Student: The target is an Hpt domain-containing protein from Undibacterium, and the binder is a nanobody; residues are numbered sequentially along each chain.
Target sequence: MPAFNYAAALQAADPEIIDIMAAPFLAALPQYLQDIETAASEQRHSDLRRHAHTLKGLAGNFGAEPIVSLSHTIEELGKQEQSAEAQPLLTTLKNELREFITVLSASA
Starting nanobody: EVQLVESGGGLVQAGGSLRLSCVASGITSSLEVAAWYRQPPGNERDWVATIFGSKTFYADSVKGRFTVSRDNAKNTLYLQMNSLEPEDTATYYCWDFDRNIWGQGTLVTVSS

Predicted complex (target, then binder):
Amino acid sequence: MPAFNYAAALQAADPEIIDIMAAPFLAALPQYLQDIETAASEQRHSDLRRHAHTLKGLAGNFGAEPIVSLSHTIEELGKQEQSAEAQPLLTTLKNELREFITVLSASA
Amino acid sequence: EVQLVESGGGLVQAGGSLRLSCVASGITSSLEVAAWYRQPPGNERDWVATIFGSKTFYADSVKGRFTVSRDNAKNTLYLQMNSLEPEDTATYYCWDFDRNIWGQGTLVTVSS
């Protein structure tokens, strides 16, 4: 399966929106990662749902569909009080975020 | 056990230069994706610069004045800060993406 093309997604997005939102996203990213990882490891269901929902919305602004999809799944696990099952998805989420932030940083 | 340790902060006059270091201990591989952040007194932490492999990226407020680099042999990340302004006063942190860890920070104070 070919990897998702984040550069194409950003190119299709409104460049003025990218310019406004890229730096705030990069600034908050370490905190989002910490919050999601902590909520999953400590099985804080409501927190996991909330943090995943936030990341989903932010990723959606950039058309980052794999991150949107992963964040949605993690959000649903929080709603179902199955937060421990998010742990395997965090590795995949971090891999996607690694690719995305490289492309986003170049566009900022 | 992995730790990041920043150093090189201090008091410098406006227009001056300062070079920060971030040494990663306990790592057997390079810092592939790393960043510098800063937290001005009484304010939230802001992104300053990212390094990914050989590519570097900067916040608008520091472009042309700051340069991030990496010495893989020393497992050290650097931030060269030139033409410093009082608004650059902050505690500077390095951050490792893959391990999601921070250093303890180094204080930079730029006097007018």
Structures and outcomes alike are computed, not measured: each change in binding is a shift in the score a structure prediction model gives the mutant's interface.

The first mutant carries two swaps, Val33 to Pro in CDR1 and Asp98 to Leu in CDR3. How does it compare with the start?

Tutor: It is inferior by the score, so the starting design remains the running best. Neither version is placed on the target with any confidence, so there are no reliable contacts to explain the drop. With two swaps made together, neither can be blamed alone.

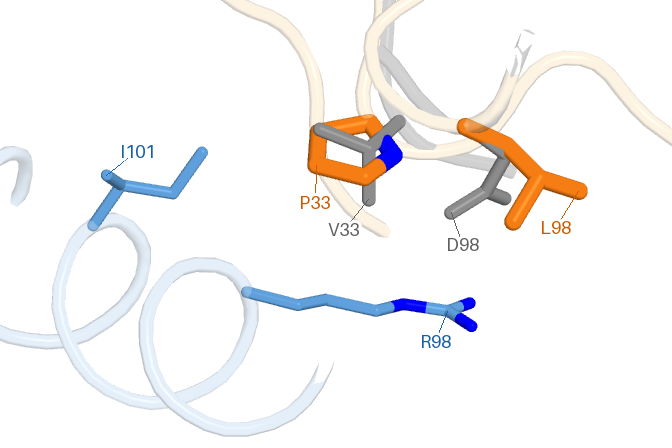
Val33 to Pro and Asp98 to Leu, with the old side chains in gray, the new ones in orange, and the target's Arg98 and Ile101 in blue. Only one of the repeated predictions is pictured each time, with dashes for its possible hydrogen bonds; the text goes by what most predictions agree on, which may be fewer bonds.

Student: Next, Thr50 to Val in CDR2, which trades a hydroxyl for a purely greasy side chain of similar size. What changes?

Tutor: Essentially nothing: the calculation rates the two about equal, and the running best keeps Thr50. The placement is still uncertain with either residue, so this says little about what position 50 does at the interface.

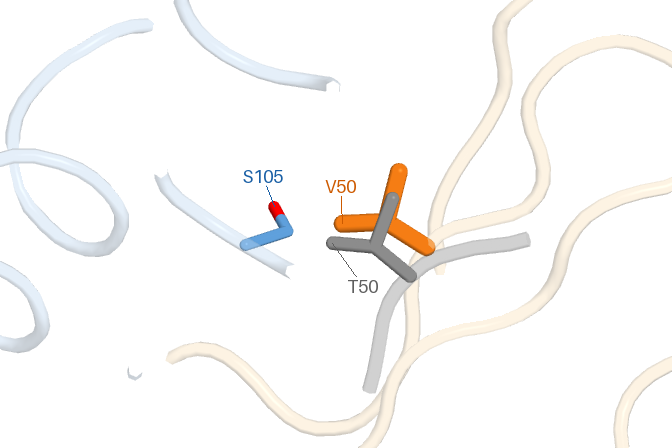
Thr50 to Val, shown with the target's Ser105.

Student: What about Lys55 to Thr, also in CDR2? A long, positively charged side chain becomes a short, neutral one.

Tutor: This mutant outperforms the running best in silico, and Thr55 is carried forward. The model now settles on a confident placement, yet Thr55 itself has no lasting contact with the target. The contacts therefore don't explain the gain.

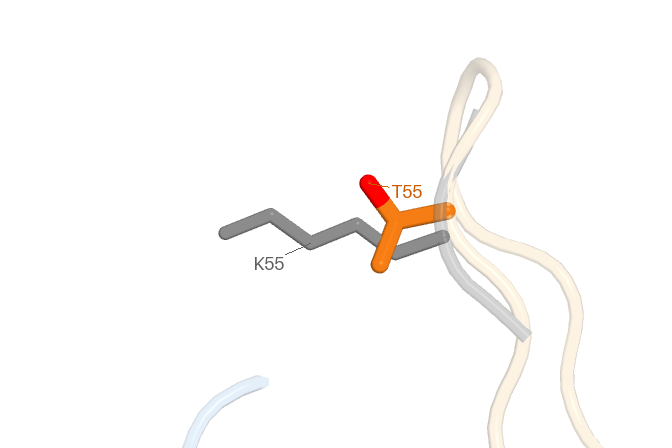
Lys55 to Thr, with no target residue close enough to be drawn.

Student: Now a double mutant: Phe57 to Val in CDR2 and Phe97 to Glu in CDR3.

Tutor: The calculation strongly disfavors it, and the running best stands. Before the swaps, Phe57 rests against the target's Ser105 and Ala106, while Phe97 sits among the target's Leu33, Leu97, Arg98 and Ile101. Afterwards the confident placement is gone. A charged Glu is probably a poor match for that largely greasy pocket, though the pair can't show how much each swap costs.

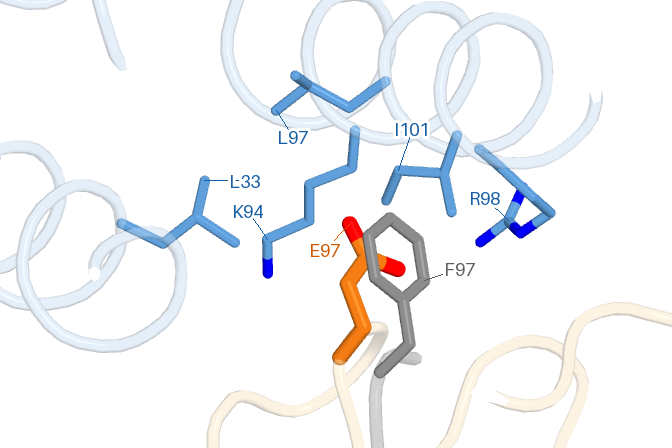
Phe97 to Glu, among the target's Leu33, Lys94, Leu97, Arg98 and Ile101.

Student: Suppose Phe97 becomes Asn instead, polar but uncharged, along with Val33 to Thr in CDR1?

Tutor: Binding is again predicted to be much impaired, so both swaps are dropped. Val33 had been packing against the target's Arg98, and Phe97 against the same four residues as before; the mutant has no trustworthy placement. Removing the charge doesn't rescue position 97, which suggests that losing the large aromatic ring matters, but Thr33 may contribute too.

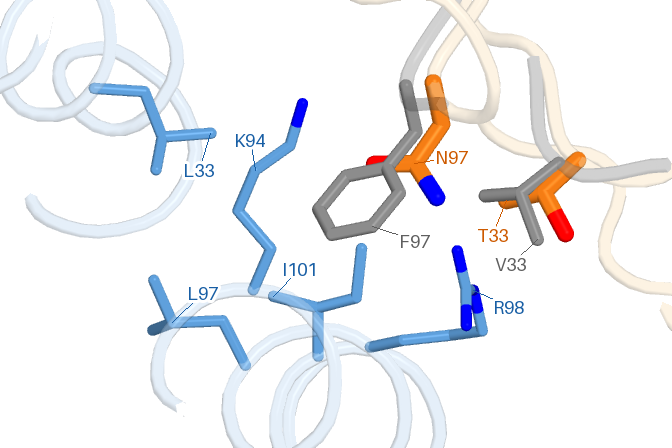
Phe97 to Asn and Val33 to Thr, laid onto the earlier design's pose, with the target's Leu33, Lys94, Leu97, Arg98 and Ile101.

Student: Then let's look at position 97 by itself: Phe97 to Thr, with nothing else altered.

Tutor: It is far inferior by the score, and Phe97 stays. This is the cleanest evidence so far, because a single swap is enough to lose the confident placement. Thr is small and partly polar, so it likely can't replace the ring's broad contact with the target's Leu33, Leu97, Arg98 and Ile101.

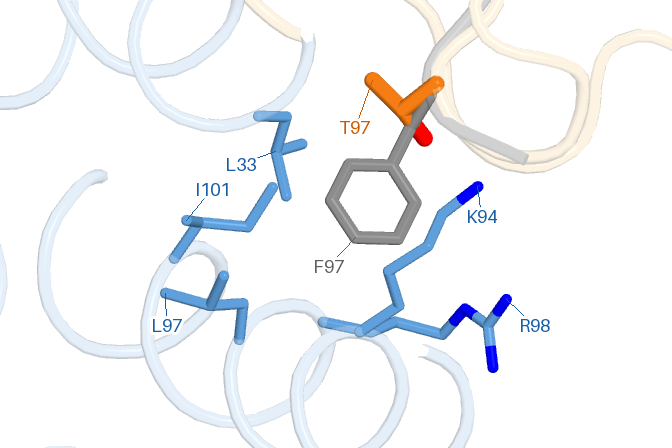
Phe97 to Thr, laid onto the earlier design's pose, with the target's Leu33, Lys94, Leu97, Arg98 and Ile101.

Student: Back to CDR2, where two aromatic residues shrink together: Phe52 to Leu and Phe57 to Gly.

Tutor: This mutant is far superior by the score, and both swaps are carried forward. Contact at the two positions actually thins: Phe52 packs on the target's Arg98 and Thr102, but Leu52 only on Thr102, and Gly57 just grazes Ser105 and Ala106. Meanwhile the binder's Trp47 gains packing on the target's Ala23, and Thr50 now packs on and hydrogen-bonds to Ser105. A hydrogen bond from Asn100 to the target's Glu37 is lost. Perhaps less bulk lets the neighbors sit closer, but the gain can't be divided between the swaps.

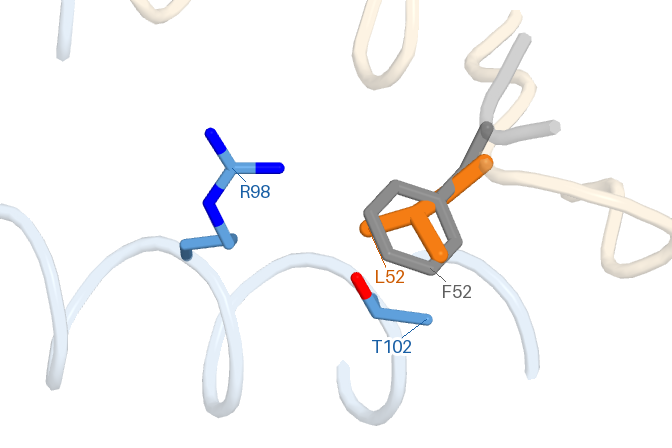
Phe52 to Leu, beside the target's Arg98 and Thr102.

Student: With Leu52, Thr55 and Gly57 now in the running best, try Thr50 to Ile and Tyr58 to Val, both in CDR2.

Tutor: The pair underperforms in silico, so neither is kept. Thr50's hydrogen bond to the target's Ser105 disappears, and Ile50 makes only light contact with Ile101 and Ser105. Tyr58's faint touch on Ser105 and Ala108 goes as well, as does Trp47's packing on Ser105. New packing by Leu52 on Ile101 and Phe97 on Leu29 doesn't make up for it. One likely factor is that Ile has no polar group to offer Ser105.

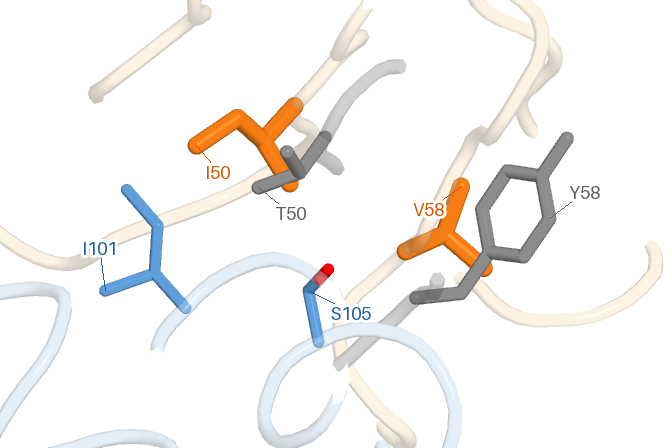
Thr50 to Ile and Tyr58 to Val, near the target's Ile101 and Ser105.

Student: Could a longer polar side chain work at position 97? This mutant has Phe97 to Gln, plus Val33 to Ile.

Tutor: The calculation disfavors it heavily, and the running best is unchanged. Phe97 by now also packs on the target's Lys94, and with Gln the confident placement vanishes once more. Gln has length but no aromatic ring, which fits the earlier results at this position. What Ile33 does on its own remains open.

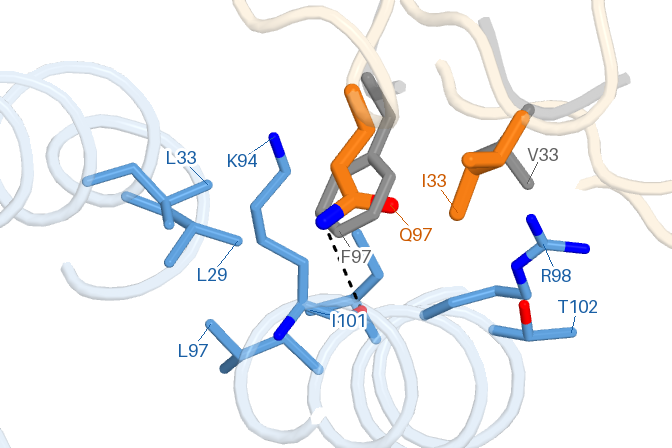
Phe97 to Gln and Val33 to Ile, with the target's Leu29, Leu33, Lys94, Leu97, Arg98, Ile101 and Thr102.

Student: Glu32 to Asp, in CDR1, keeps the negative charge but shortens the side chain. Does that matter?

Tutor: Hardly: the score is about level, and Glu32 is retained. Glu32 has only slight contact with the target's Arg98, whereas Asp32 is modelled in a salt bridge with it. Either acid suits a positively charged neighbor, and the extra salt bridge brings no clear predicted benefit.

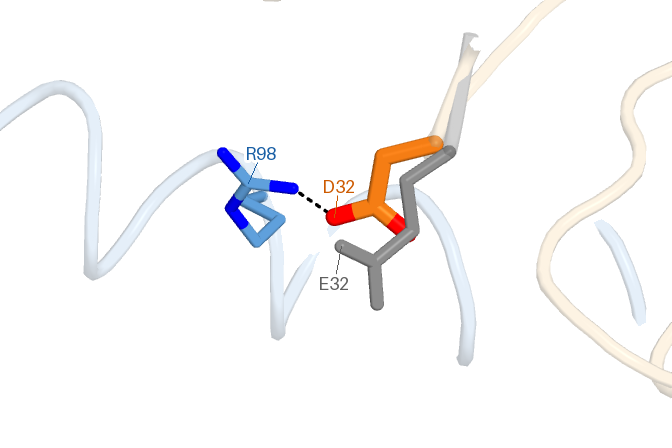
Glu32 to Asp, facing the target's Arg98.

Student: What if both loops get more bulk, with Val33 to Trp in CDR1 and Gly57 to Trp in CDR2?

Tutor: Binding is predicted to be far weaker, so both are rejected. Yet the new residues touch plenty: Trp33 packs on the target's Leu29, Leu97, Arg98 and Ile101, and Trp57 on Leu26, Ile101 and Ser105. The cost shows elsewhere. The whole pose shifts, Tyr37 loses Leu26, and Trp47 loses Ser105 and Ala108. Large side chains here probably push the nanobody out of a better fit.

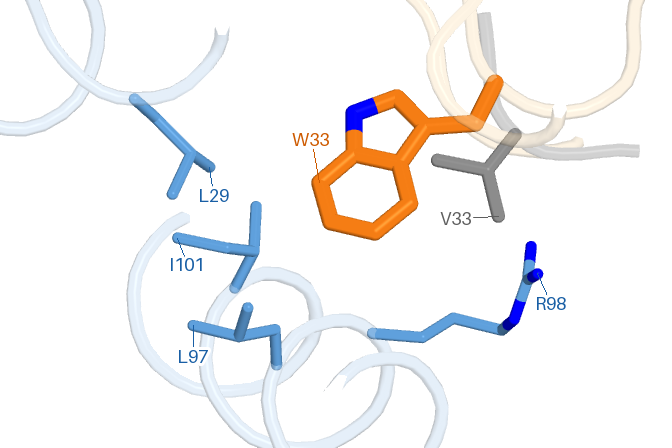
Val33 to Trp, with the target's Leu29, Leu97, Arg98 and Ile101.

Student: And a single large residue, Thr55 to Trp in CDR2?

Tutor: That too is much inferior by the score, and Thr55 stays. Thr55 has been packing on the target's Thr102; Trp55 packs on Ser105 instead. Trp47 loses its contact with Ala23, and Thr50 its packing on Ser105. The likely reading is that Trp55 crowds out useful neighbors.

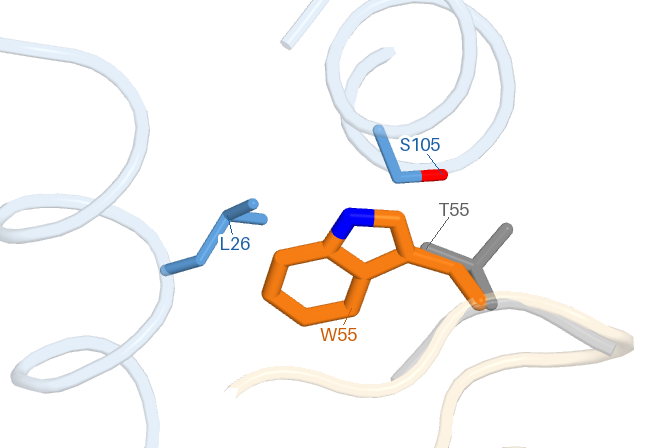
Thr55 to Trp, with the old binder laid onto the new pose and the target's Leu26 and Ser105 shown.

Student: Next is Leu52 to Arg in CDR2, from a greasy side chain to a long, positively charged one.

Tutor: The calculation favors it by a wide margin, and Arg52 joins the running best. Leu52 packs only on the target's Thr102. Arg52 keeps that packing, adds a hydrogen bond to Thr102, packs on Arg98 and forms a salt bridge with Glu99. Thr50's hydrogen bond to Ser105 is lost along the way. Pairing opposite charges with Glu99, which neither Phe nor Leu could do, plausibly accounts for much of the gain.

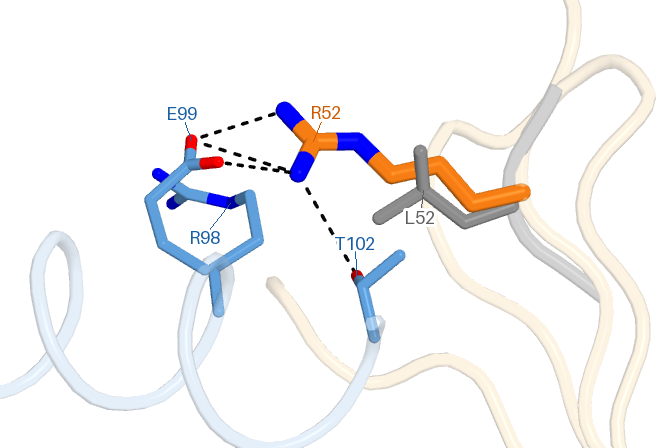
Leu52 to Arg, with the target's Arg98, Glu99 and Thr102.

Student: Now Gly57 to Pro in CDR2 together with Phe97 to Ser in CDR3.

Tutor: It underperforms badly in silico, and neither swap is kept. Phe97's packing on the target's Leu33, Lys94, Leu97, Arg98 and Ile101 is gone, along with any confident placement. Ser is small and polar, so the result matches the Thr97 mutant; whether Pro57 adds harm can't be told.

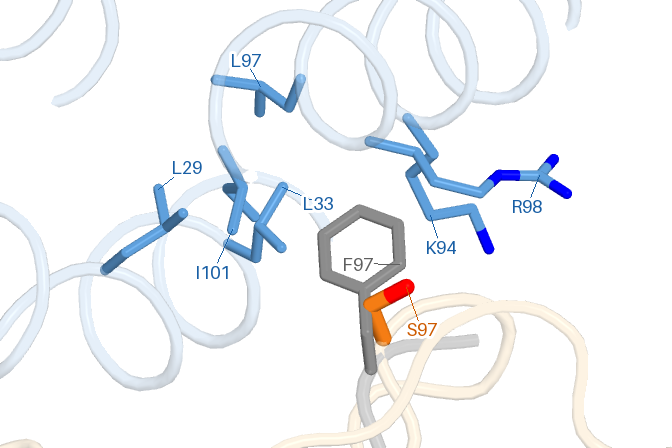
Phe97 to Ser, with the target's Leu29, Leu33, Lys94, Leu97, Arg98 and Ile101.

Student: Asp98 to Asn in CDR3 removes a negative charge while keeping nearly the same size. What then?

Tutor: The score barely moves, so Asp98 remains. Its backbone hydrogen bond to the target's Lys94 survives the swap, and its salt bridge with the target's Arg98 becomes an ordinary hydrogen bond. Thr50 also regains its hydrogen bond to Ser105. Asn, being polar, seems able to stand in for the acid.

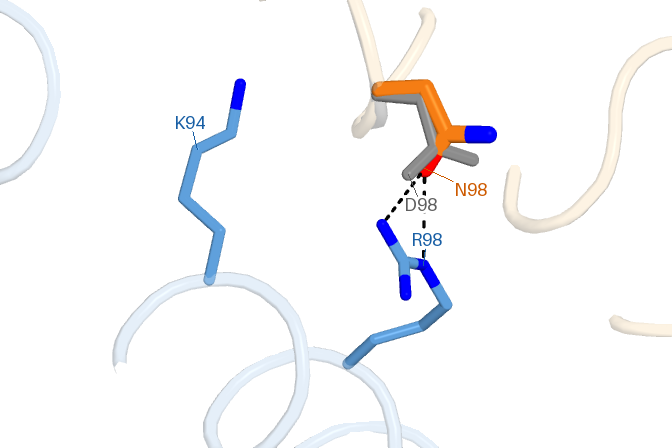
Asp98 to Asn, with the target's Lys94 and Arg98.

Student: Gly53 to Asp, in CDR2, puts in a charge where there was no side chain.

Tutor: It makes no real difference by the calculation, and Gly53 is kept. Neither residue holds a steady contact with the target, which fits the flat result.

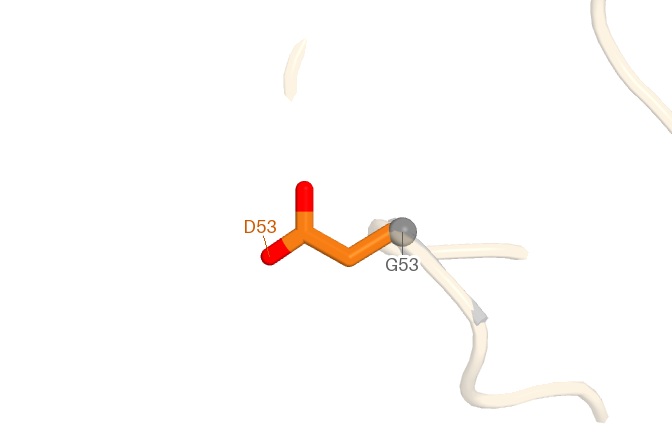
Gly53 to Asp, with no target residue close enough to be drawn.

Student: And Thr55 to Ala, which trims that CDR2 residue further?

Tutor: The two are nearly tied by the score, and Thr55 stays. Ala55 only brushes the target's Thr102, where Thr55 packs on it, but Thr50 regains its hydrogen bond to Ser105. Thr55's own contact is probably worth little.

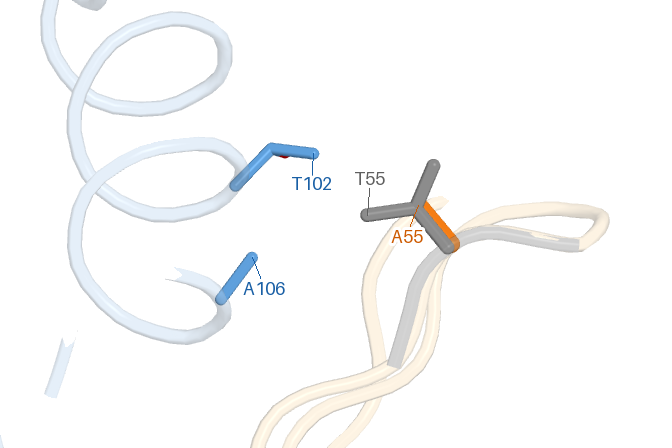
Thr55 to Ala, with the target's Thr102 and Ala106.

Student: So which design ends up best overall?

Tutor: The one carrying Arg52, Thr55 and Gly57 in place of Phe52, Lys55 and Phe57. It is predicted to be far better than the start, with a confident interface.
Final nanobody: EVQLVESGGGLVQAGGSLRLSCVASGITSSLEVAAWYRQPPGNERDWVATIRGSTTGYADSVKGRFTVSRDNAKNTLYLQMNSLEPEDTATYYCWDFDRNIWGQGTLVTVSS

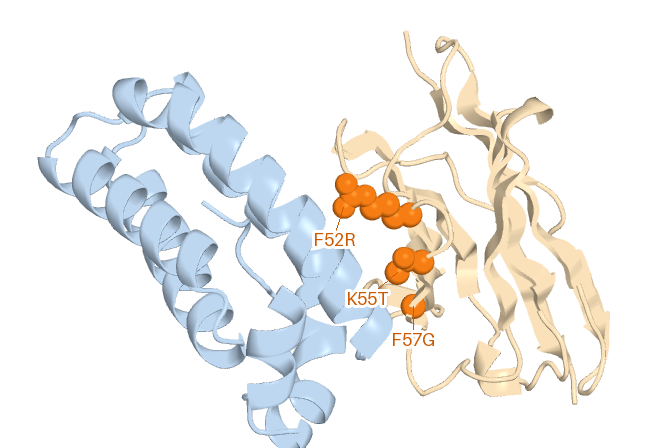
The whole final complex, with the target in pale blue, the binder in pale orange, and the side chains that differ from the start as orange spheres.

Student: What does this target want from a binder?

Tutor: The predictions favor a large aromatic residue at position 97, set among the target's Leu33, Lys94, Leu97, Arg98 and Ile101. Thr alone is enough to ruin it, and the mutants with Glu, Asn, Gln or Ser there fare just as badly, though each carried a second swap.

At position 52 they favor a long positive side chain that can reach Glu99. Position 55 wants something small: Thr and Ala score alike, while Trp is strongly disfavored and the original Lys scores lower. Gly57 arrived in a successful pair, and the mutants with Trp or Pro there did poorly, but always with a partner swap, so keeping it small is a sensible lean rather than a proven rule. The same doubt covers Val33, whose replacements were never tried alone.

Near the target's Arg98, an acid suits position 32, and Asp or Asn suits position 98. Thr50 is worth keeping for its contact with Ser105, though the evidence is thin. Position 53 looks tolerant, at least of Asp. Trp47, Tyr37 and Trp95 also pack on the target, but no swap tests them.

Above all, avoid polar replacements at 97, and don't add bulk in CDR2 just to gain contacts: the Trp mutants touch the target and still lose, apparently because better-placed neighbors are displaced.